How does an antibody grip a surface where greasy side chains lie among charged ones? This site, on a four helix bundle protein from the Microgenomates group, spans helices and loops that mix aromatic and aliphatic groups with acids and bases. A binder has to cover nonpolar surface while leaving each charge either a partner or access to water.

Target sequence: MAEPVQKTSYKNLIVYQKAKALTTDVLSYFSEHKLPYTKEFLIRQLFRSVSSVGANIAEGYGRHYQGSLRQFFAIARGSSFESDYWLEILQEMGEFDGKIISDFINRNTELSKMLTSLMKKTDVSRQ

Starting antibody Fv: VH: QVQLVQSGAEVKKPGASVKVSCKASGYTFTSFYMHWVRQAPGQGLEWMGYIFIRIGIAKYNEKFKGKATMTSDTSASTAYMELSSLRSDDTAVYYCARRGDDSHQLGYWGQGTTVTVSS VL: DIVMTQSPSTLSASVGDRVTITCKASQSVYRMFAWYQQKPGKAPKLLISDASRLQSGVPSRFSGSGSGTEFTLTISSLQPDDFATYFCQQRYNDTITFGQGTKLEIK

Co-folded model of the target and the binder:
Amino acid sequence: MAEPVQKTSYKNLIVYQKAKALTTDVLSYFSEHKLPYTKEFLIRQLFRSVSSVGANIAEGYGRHYQGSLRQFFAIARGSSFESDYWLEILQEMGEFDGKIISDFINRNTELSKMLTSLMKKTDVSRQ
Amino acid sequence: QVQLVQSGAEVKKPGASVKVSCKASGYTFTSFYMHWVRQAPGQGLEWMGYIFIRIGIAKYNEKFKGKATMTSDTSASTAYMELSSLRSDDTAVYYCARRGDDSHQLGYWGQGTTVTVSS
Amino acid sequence: DIVMTQSPSTLSASVGDRVTITCKASQSVYRMFAWYQQKPGKAPKLLISDASRLQSGVPSRFSGSGSGTEFTLTISSLQPDDFATYFCQQRYNDTITFGQGTKLEIK
Repeated sequence: MAEPVQKTSYKNLIVYQKAKALTTDVLSYFSEHKLPYTKEFLIRQLFRSVSSVGANIAEGYGRHYQGSLRQFFAIARGSSFESDYWLEILQEMGEFDGKIISDFINRNTELSKMLTSLMKKTDVSRQ
Repeated sequence: QVQLVQSGAEVKKPGASVKVSCKASGYTFTSFYMHWVRQAPGQGLEWMGYIFIRIGIAKYNEKFKGKATMTSDTSASTAYMELSSLRSDDTAVYYCARRGDDSHQLGYWGQGTTVTVSS
Repeated sequence: DIVMTQSPSTLSASVGDRVTITCKASQSVYRMFAWYQQKPGKAPKLLISDASRLQSGVPSRFSGSGSGTEFTLTISSLQPDDFATYFCQQRYNDTITFGQGTKLEIK
């Protein structure tokens, strides 16, 4: 009987767990805070990019062929880099708690480093 | 539903410390901030800060930095606010508060904890 | 800090009166503004959020208006239950500041 690949694969990845946790914490933080309408797009862009990190990891596993996994790790890392940009903009605005935004930035940097390492491993395993 | 139940009244001497508790029920404790607001006798409301419970980081109103320490115990669904080096002008009612369901404003409040500092 | 200044500090009125309380912010808070009611010995109660959005269970005789730096709470026909202290509050820039309060007393 084949193991349930989905249960033992992407959900057990530390990078996936950390990406999901970061998304939840970012959403939770900004649910308590409101910007004027003209600035709200910054938060929406961050929500889209930060949530895409974990989503692209999951999609890579869901496509069921080897070339897709590395490709989606690369897309996830791209989303993490975009998140870094939006977080830096939000930090420079000075309208949010600097300690909380710095925590998000540091955790997001960890994600992109972990994704880089996983991309190297999937190069080796492209059998 | 949502309830915030605070610890009972405290009488303290100057120089002592006090730790006020706020036990939450009726919702997922880690999904929300907990704010603290004080009201000195016959005075208005003062926001003291909040704790972002999910990651354990607190933001303080500058007036209360070094005076107040906000923490939480997620296993007990309880937020805490500790006041150090008490003075007579720390005499006040201290409230915990959470945002409303459909509002970013403070919609749920504890019953308040009276802290009296007298010699 | 954004300073919230209420006027008047005390307001005497009779049942049935139309009353108005004003609040000025030291800088624009856009519509990130609320009104609270507090009765003696009780916690504050949120009445209005987003400057004008009435909270569930609050009587329709309460209304709020304004944006930017000037805000108004209106009670169209004062009832006995409305005698309380009212606080304005801003929540812009991840901070909260309350006004000094307006005590609404029976004449």

HC and LC mark the binder's heavy and light chains, and numbering runs sequentially along each chain. All structures and binding outcomes here come from computational prediction, not measurement. Each variant is made from, and compared with, the best design so far, called the incumbent.

What does LC p.Tyr30His, a smaller ring in CDR-L1, do?

Result: The variant is predicted to bind about as well as the incumbent, which stays. Histidine rests against target Pro36 as tyrosine does, suggesting that this contact does not need the phenol.

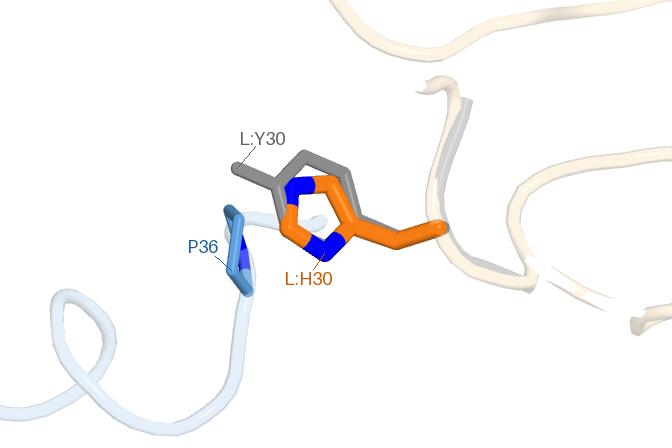
LC p.Tyr30His beside target Pro36, with the old side chain gray, the new one orange and target residues blue. In every panel, a dashed line is a polar contact in that particular model; only those that persist from model to model count as bonds in the text.

How does HC p.Ile55Phe + LC p.Asp50Tyr fare?

Result: It is predicted to bind far worse and is dropped. In the incumbent, HC Ile55 in CDR-H2 contacts target Asp25, while LC Asp50 in CDR-L2 grazes target Lys34. The variant cannot be placed reliably on the target. Either new ring might crowd the interface, but their effects cannot be separated.

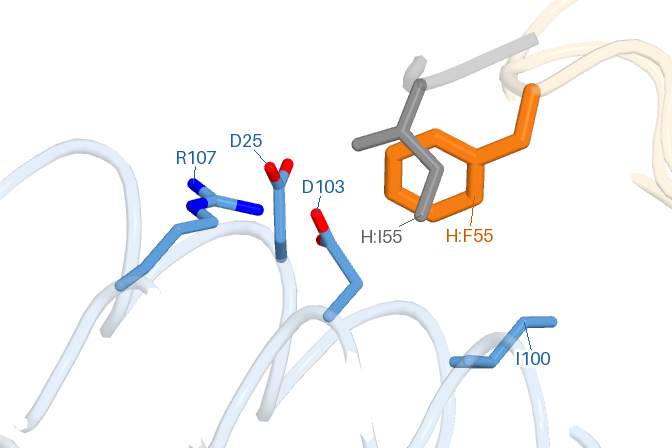
HC p.Ile55Phe with target Asp25, Ile100, Asp103 and Arg107.

What follows from LC p.Tyr30Pro?

Result: Predicted binding is far worse, so tyrosine stays. No dependable arrangement of the complex emerges. Proline removes the aromatic face that meets target Pro36 and restricts the backbone, either of which could unsettle CDR-L1.

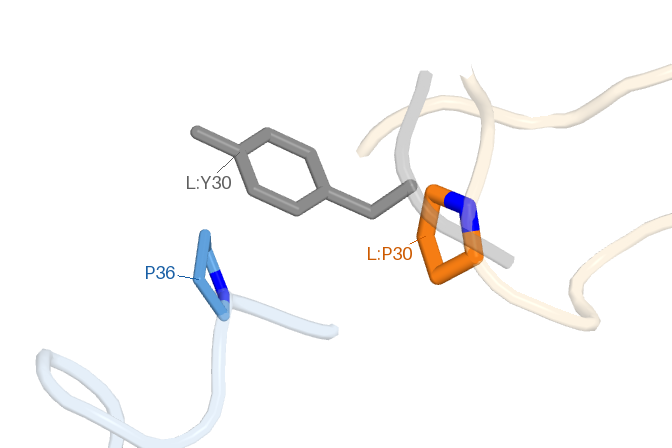
LC p.Tyr30Pro with target Pro36.

And a larger ring there, LC p.Tyr30Trp?

Result: Predicted binding is essentially unchanged, and the incumbent stands. Tryptophan keeps the contact with target Pro36. Elsewhere, HC Ile55 shifts from target Asp25 to Ile100 and Asp103, and LC Asp94 gains a hydrogen bond between its backbone and that of target Glu95. HC Arg99, however, loses its salt bridge to target Glu32. These changes may offset one another.

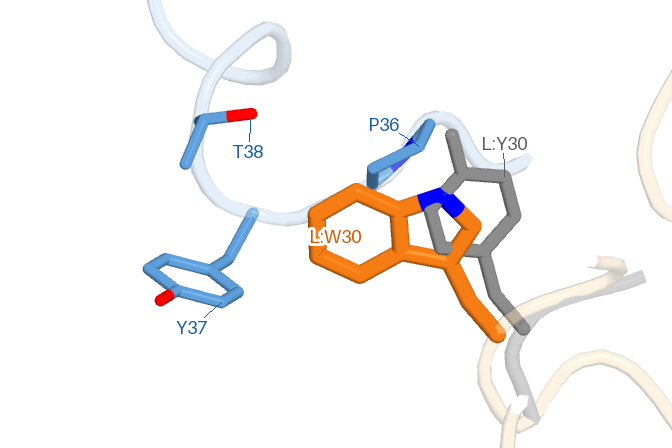
LC p.Tyr30Trp with target Pro36, Tyr37 and Thr38.

What happens with HC p.Tyr50Val + LC p.Met32Val?

Result: This pair is predicted to bind worse and is set aside. LC Met32 in CDR-L1 lies along target Lys34, Leu35 and Pro36, while HC Tyr50 in CDR-H2 only brushes target Tyr29, Asp97 and Ile100. Valine may be too short at either position, though the variant's placement is too uncertain to tell.

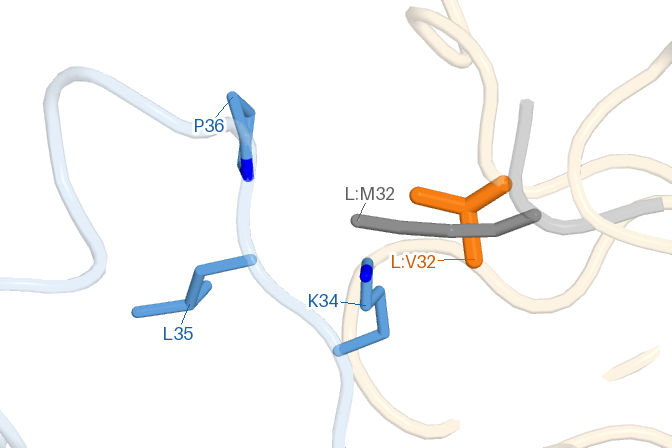
LC p.Met32Val with target Lys34, Leu35 and Pro36.

How does LC p.Met32Phe + LC p.Asp50Glu compare?

Result: It is predicted to bind better and becomes the incumbent. LC Phe32 covers the same target stretch as methionine, Lys34 to Pro36. LC Glu50 gives up aspartate's faint contact with target Lys34 and finds no lasting partner on the target. A flat, rigid ring plausibly fits this loop more snugly than a flexible chain, but the gain belongs to the pair.

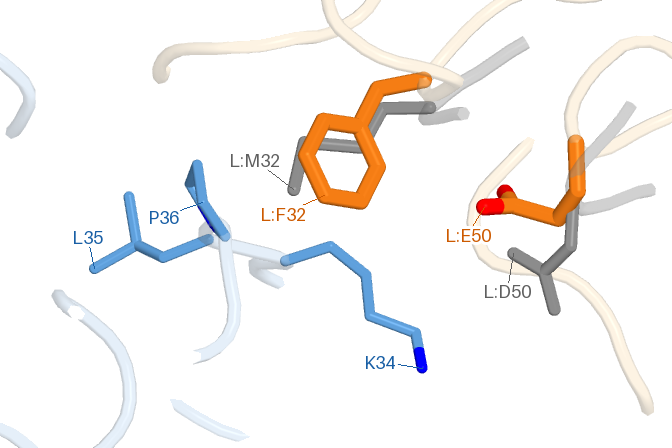
LC p.Met32Phe + LC p.Asp50Glu with target Lys34, Leu35 and Pro36.

What is the effect of HC p.Tyr33Leu in CDR-H1?

Result: The variant is predicted to bind far better and is carried forward. Before the mutation, tyrosine contacts target Tyr29, Glu32 and His33, with a hydrogen bond to the histidine. Leucine sits against target Glu32 and hydrogen bonds to it through the backbone. Meanwhile, HC Tyr50 gains contact with target Tyr29, HC Phe52 with target Phe104, and HC Ile55 with target Ile100. The smaller residue may let CDR-H2 settle onto the helices' nonpolar surface.

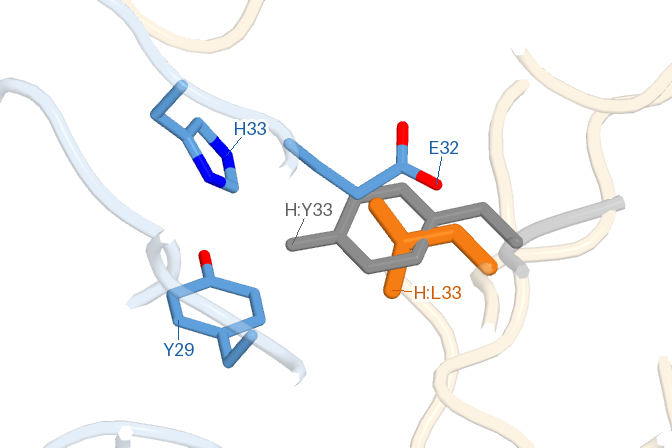
HC p.Tyr33Leu with target Tyr29, Glu32 and His33.

Where does HC p.Gln105Gly + LC p.Tyr92Ser lead?

Result: Predicted binding stays about level, and the pair is not adopted. In CDR-L3, tyrosine's contact with target Pro36 gives way to serine's glancing approach to target Lys34. HC position 105 in CDR-H3 has no persistent target contact either way. Its neighbour HC His104 gains a hydrogen bond to the backbone of target Ser31 and a contact with target His33, perhaps compensating for the lost ring.

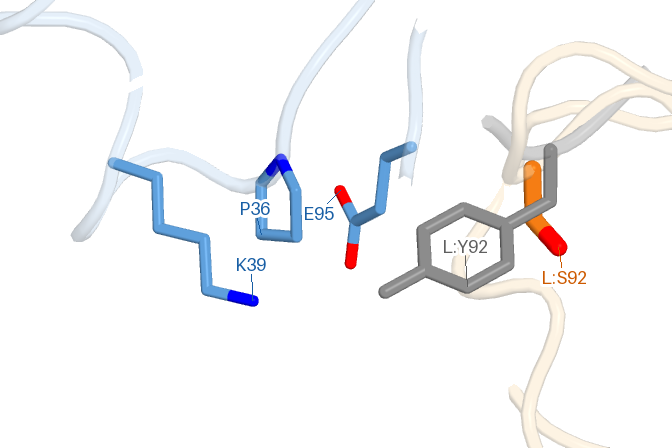
LC p.Tyr92Ser with target Pro36, Lys39 and Glu95.

What about HC p.Gly100Ser + LC p.Tyr92Ser?

Result: This combination is predicted to bind better, and both mutations are kept. The contacts do not explain why: LC Ser92 only skims target Glu95, and HC position 100 makes no stable target contact before or after. Replacing glycine may stiffen CDR-H3. Comparison with the previous variant suggests that the accompanying HC mutation matters, but neither serine is tested alone.

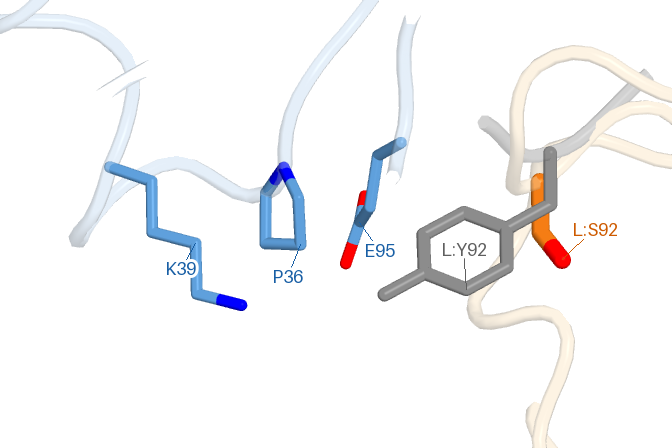
LC p.Tyr92Ser with target Pro36, Lys39 and Glu95.

How does the design respond to HC p.Phe52Tyr + HC p.Asp102Thr?

Result: It is predicted to bind far worse, so the incumbent remains. HC Tyr52 in CDR-H2 keeps phenylalanine's contacts with target Asp25, Ser28, Tyr29, Ile100 and Phe104, and adds a hydrogen bond to the backbone of that aspartate. HC Leu33 gains contact with target Tyr29, while HC Arg54 leaves target Thr24. Burying a hydroxyl may cost more than its bond repays. Alternatively, HC Thr102 could alter CDR-H3, although neither it nor the original aspartate steadily touches the target.

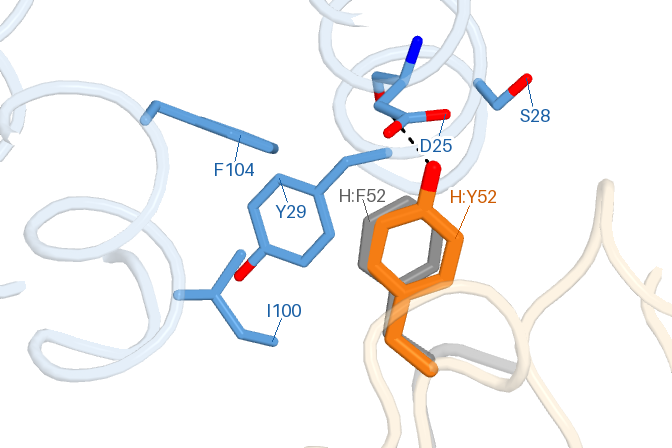
HC p.Phe52Tyr with target Asp25, Ser28, Tyr29, Ile100 and Phe104.

What comes of HC p.Tyr50Arg + LC p.Arg91Tyr?

Result: The pair is predicted to bind far worse and is discarded. HC Arg50 forms a salt bridge with target Asp97, replacing tyrosine's packing and hydrogen bond with target Tyr29. In CDR-L3, LC Tyr91 loses arginine's salt bridge to target Glu32. HC His104 gains contact with target Ser31, but CDR-H2 loses links to target Thr24, Lys99 and Asp103. The new charge pair apparently cannot cover these losses, and either mutation could be responsible.

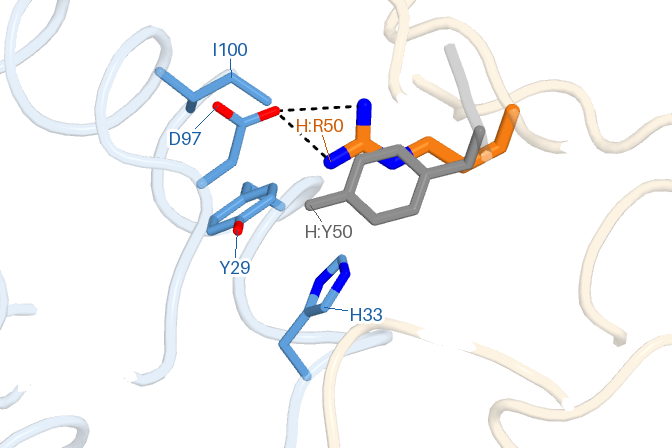
HC p.Tyr50Arg with target Tyr29, His33, Asp97 and Ile100.

What does adding a hydroxyl through LC p.Phe32Tyr do?

Result: The variant is predicted to bind worse, and phenylalanine stays. Tyrosine still meets target Lys34 and Leu35, and hydrogen bonds to the latter's backbone, but loses target Pro36. Covering the proline seems to be worth more than a polar bond that competes with water.

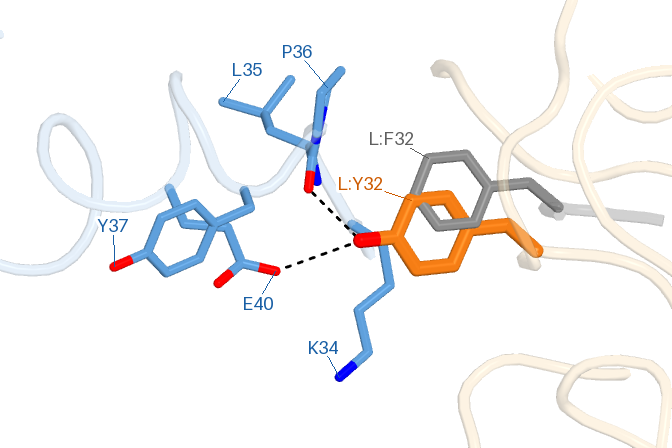
LC p.Phe32Tyr with target Lys34, Leu35, Pro36, Tyr37 and Glu40.

How does HC p.Ile57Met in CDR-H2 turn out?

Result: It is predicted to bind much like the incumbent, which is retained. Methionine reaches target Lys99, Ile100 and Asp103 just as isoleucine does, so either nonpolar chain appears adequate. HC Ile55 loses contact with target Ile100, and HC Ala58 its backbone hydrogen bond to target Lys99, without evident cost.

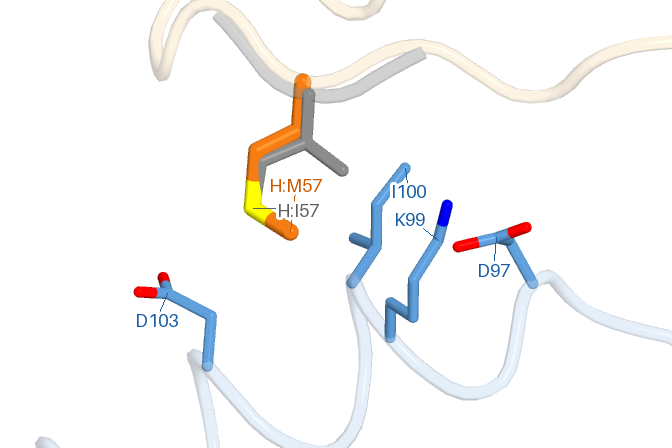
HC p.Ile57Met with target Asp97, Lys99, Ile100 and Asp103.

What is the outcome of HC p.Phe52Leu + LC p.Ser92Asp?

Result: Predicted binding is far worse, and neither mutation is kept. Leucine retains target Ile100 and Phe104 but loses Asp25, Ser28 and Tyr29, while LC Asp92 has no regular target partner. HC Tyr50 loses its hydrogen bond to target Tyr29, and HC Ile55 parts from target Ile100. HC Arg54 exchanges target Thr24 for Ala21 and nears the like charge of target Arg107. Leucine may be too small to span the helices, though the added acid could also contribute.

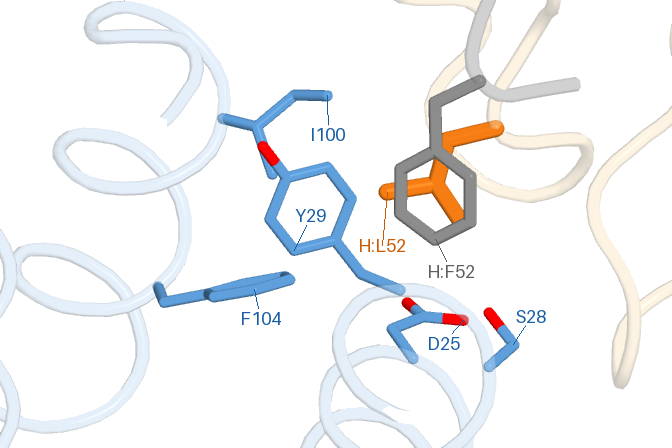
HC p.Phe52Leu with target Asp25, Ser28, Tyr29, Ile100 and Phe104.

The best design overall carries HC p.Tyr33Leu + HC p.Gly100Ser + LC p.Met32Phe + LC p.Asp50Glu + LC p.Tyr92Ser. It is predicted to bind far better than the start, with a confidently modelled interface.

Final sequence: VH: QVQLVQSGAEVKKPGASVKVSCKASGYTFTSFLMHWVRQAPGQGLEWMGYIFIRIGIAKYNEKFKGKATMTSDTSASTAYMELSSLRSDDTAVYYCARRSDDSHQLGYWGQGTTVTVSS VL: DIVMTQSPSTLSASVGDRVTITCKASQSVYRFFAWYQQKPGKAPKLLISEASRLQSGVPSRFSGSGSGTEFTLTISSLQPDDFATYFCQQRSNDTITFGQGTKLEIK

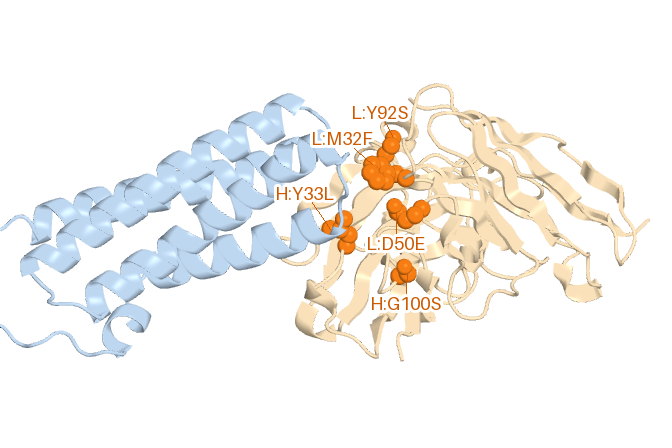
The whole final complex, with the target pale blue, the binder pale orange and side chains that differ from the start as orange spheres.

On the target's helices, the predictions favor a largely nonpolar CDR-H2 surface. HC Phe52 spans target Tyr29, Ile100 and Phe104, supported by HC Tyr50, HC Ile55, and isoleucine or methionine at HC position 57. Nearby, leucine in place of tyrosine at HC position 33 gives the clearest gain from a single mutation. On the target loop around Pro36, they favor phenylalanine at LC position 32 and an aromatic ring at LC position 30.

The favored design also pairs target Asp25 with HC Arg54, and target Glu32 with HC Arg99 and LC Arg91, while LC Asp94 hydrogen bonds to the target's loops. Serines at HC position 100 and LC position 92 are favored together, for unclear reasons.

The predictions argue against LC Pro30 and LC Tyr32. Less certainly, because the evidence comes from paired mutations, they discourage replacing HC Phe52, HC Tyr50 or LC Arg91, shortening LC position 32, or putting rings at HC position 55 and LC position 50. A new hydrogen bond or salt bridge does not guarantee better predicted binding here, especially when existing packing is lost.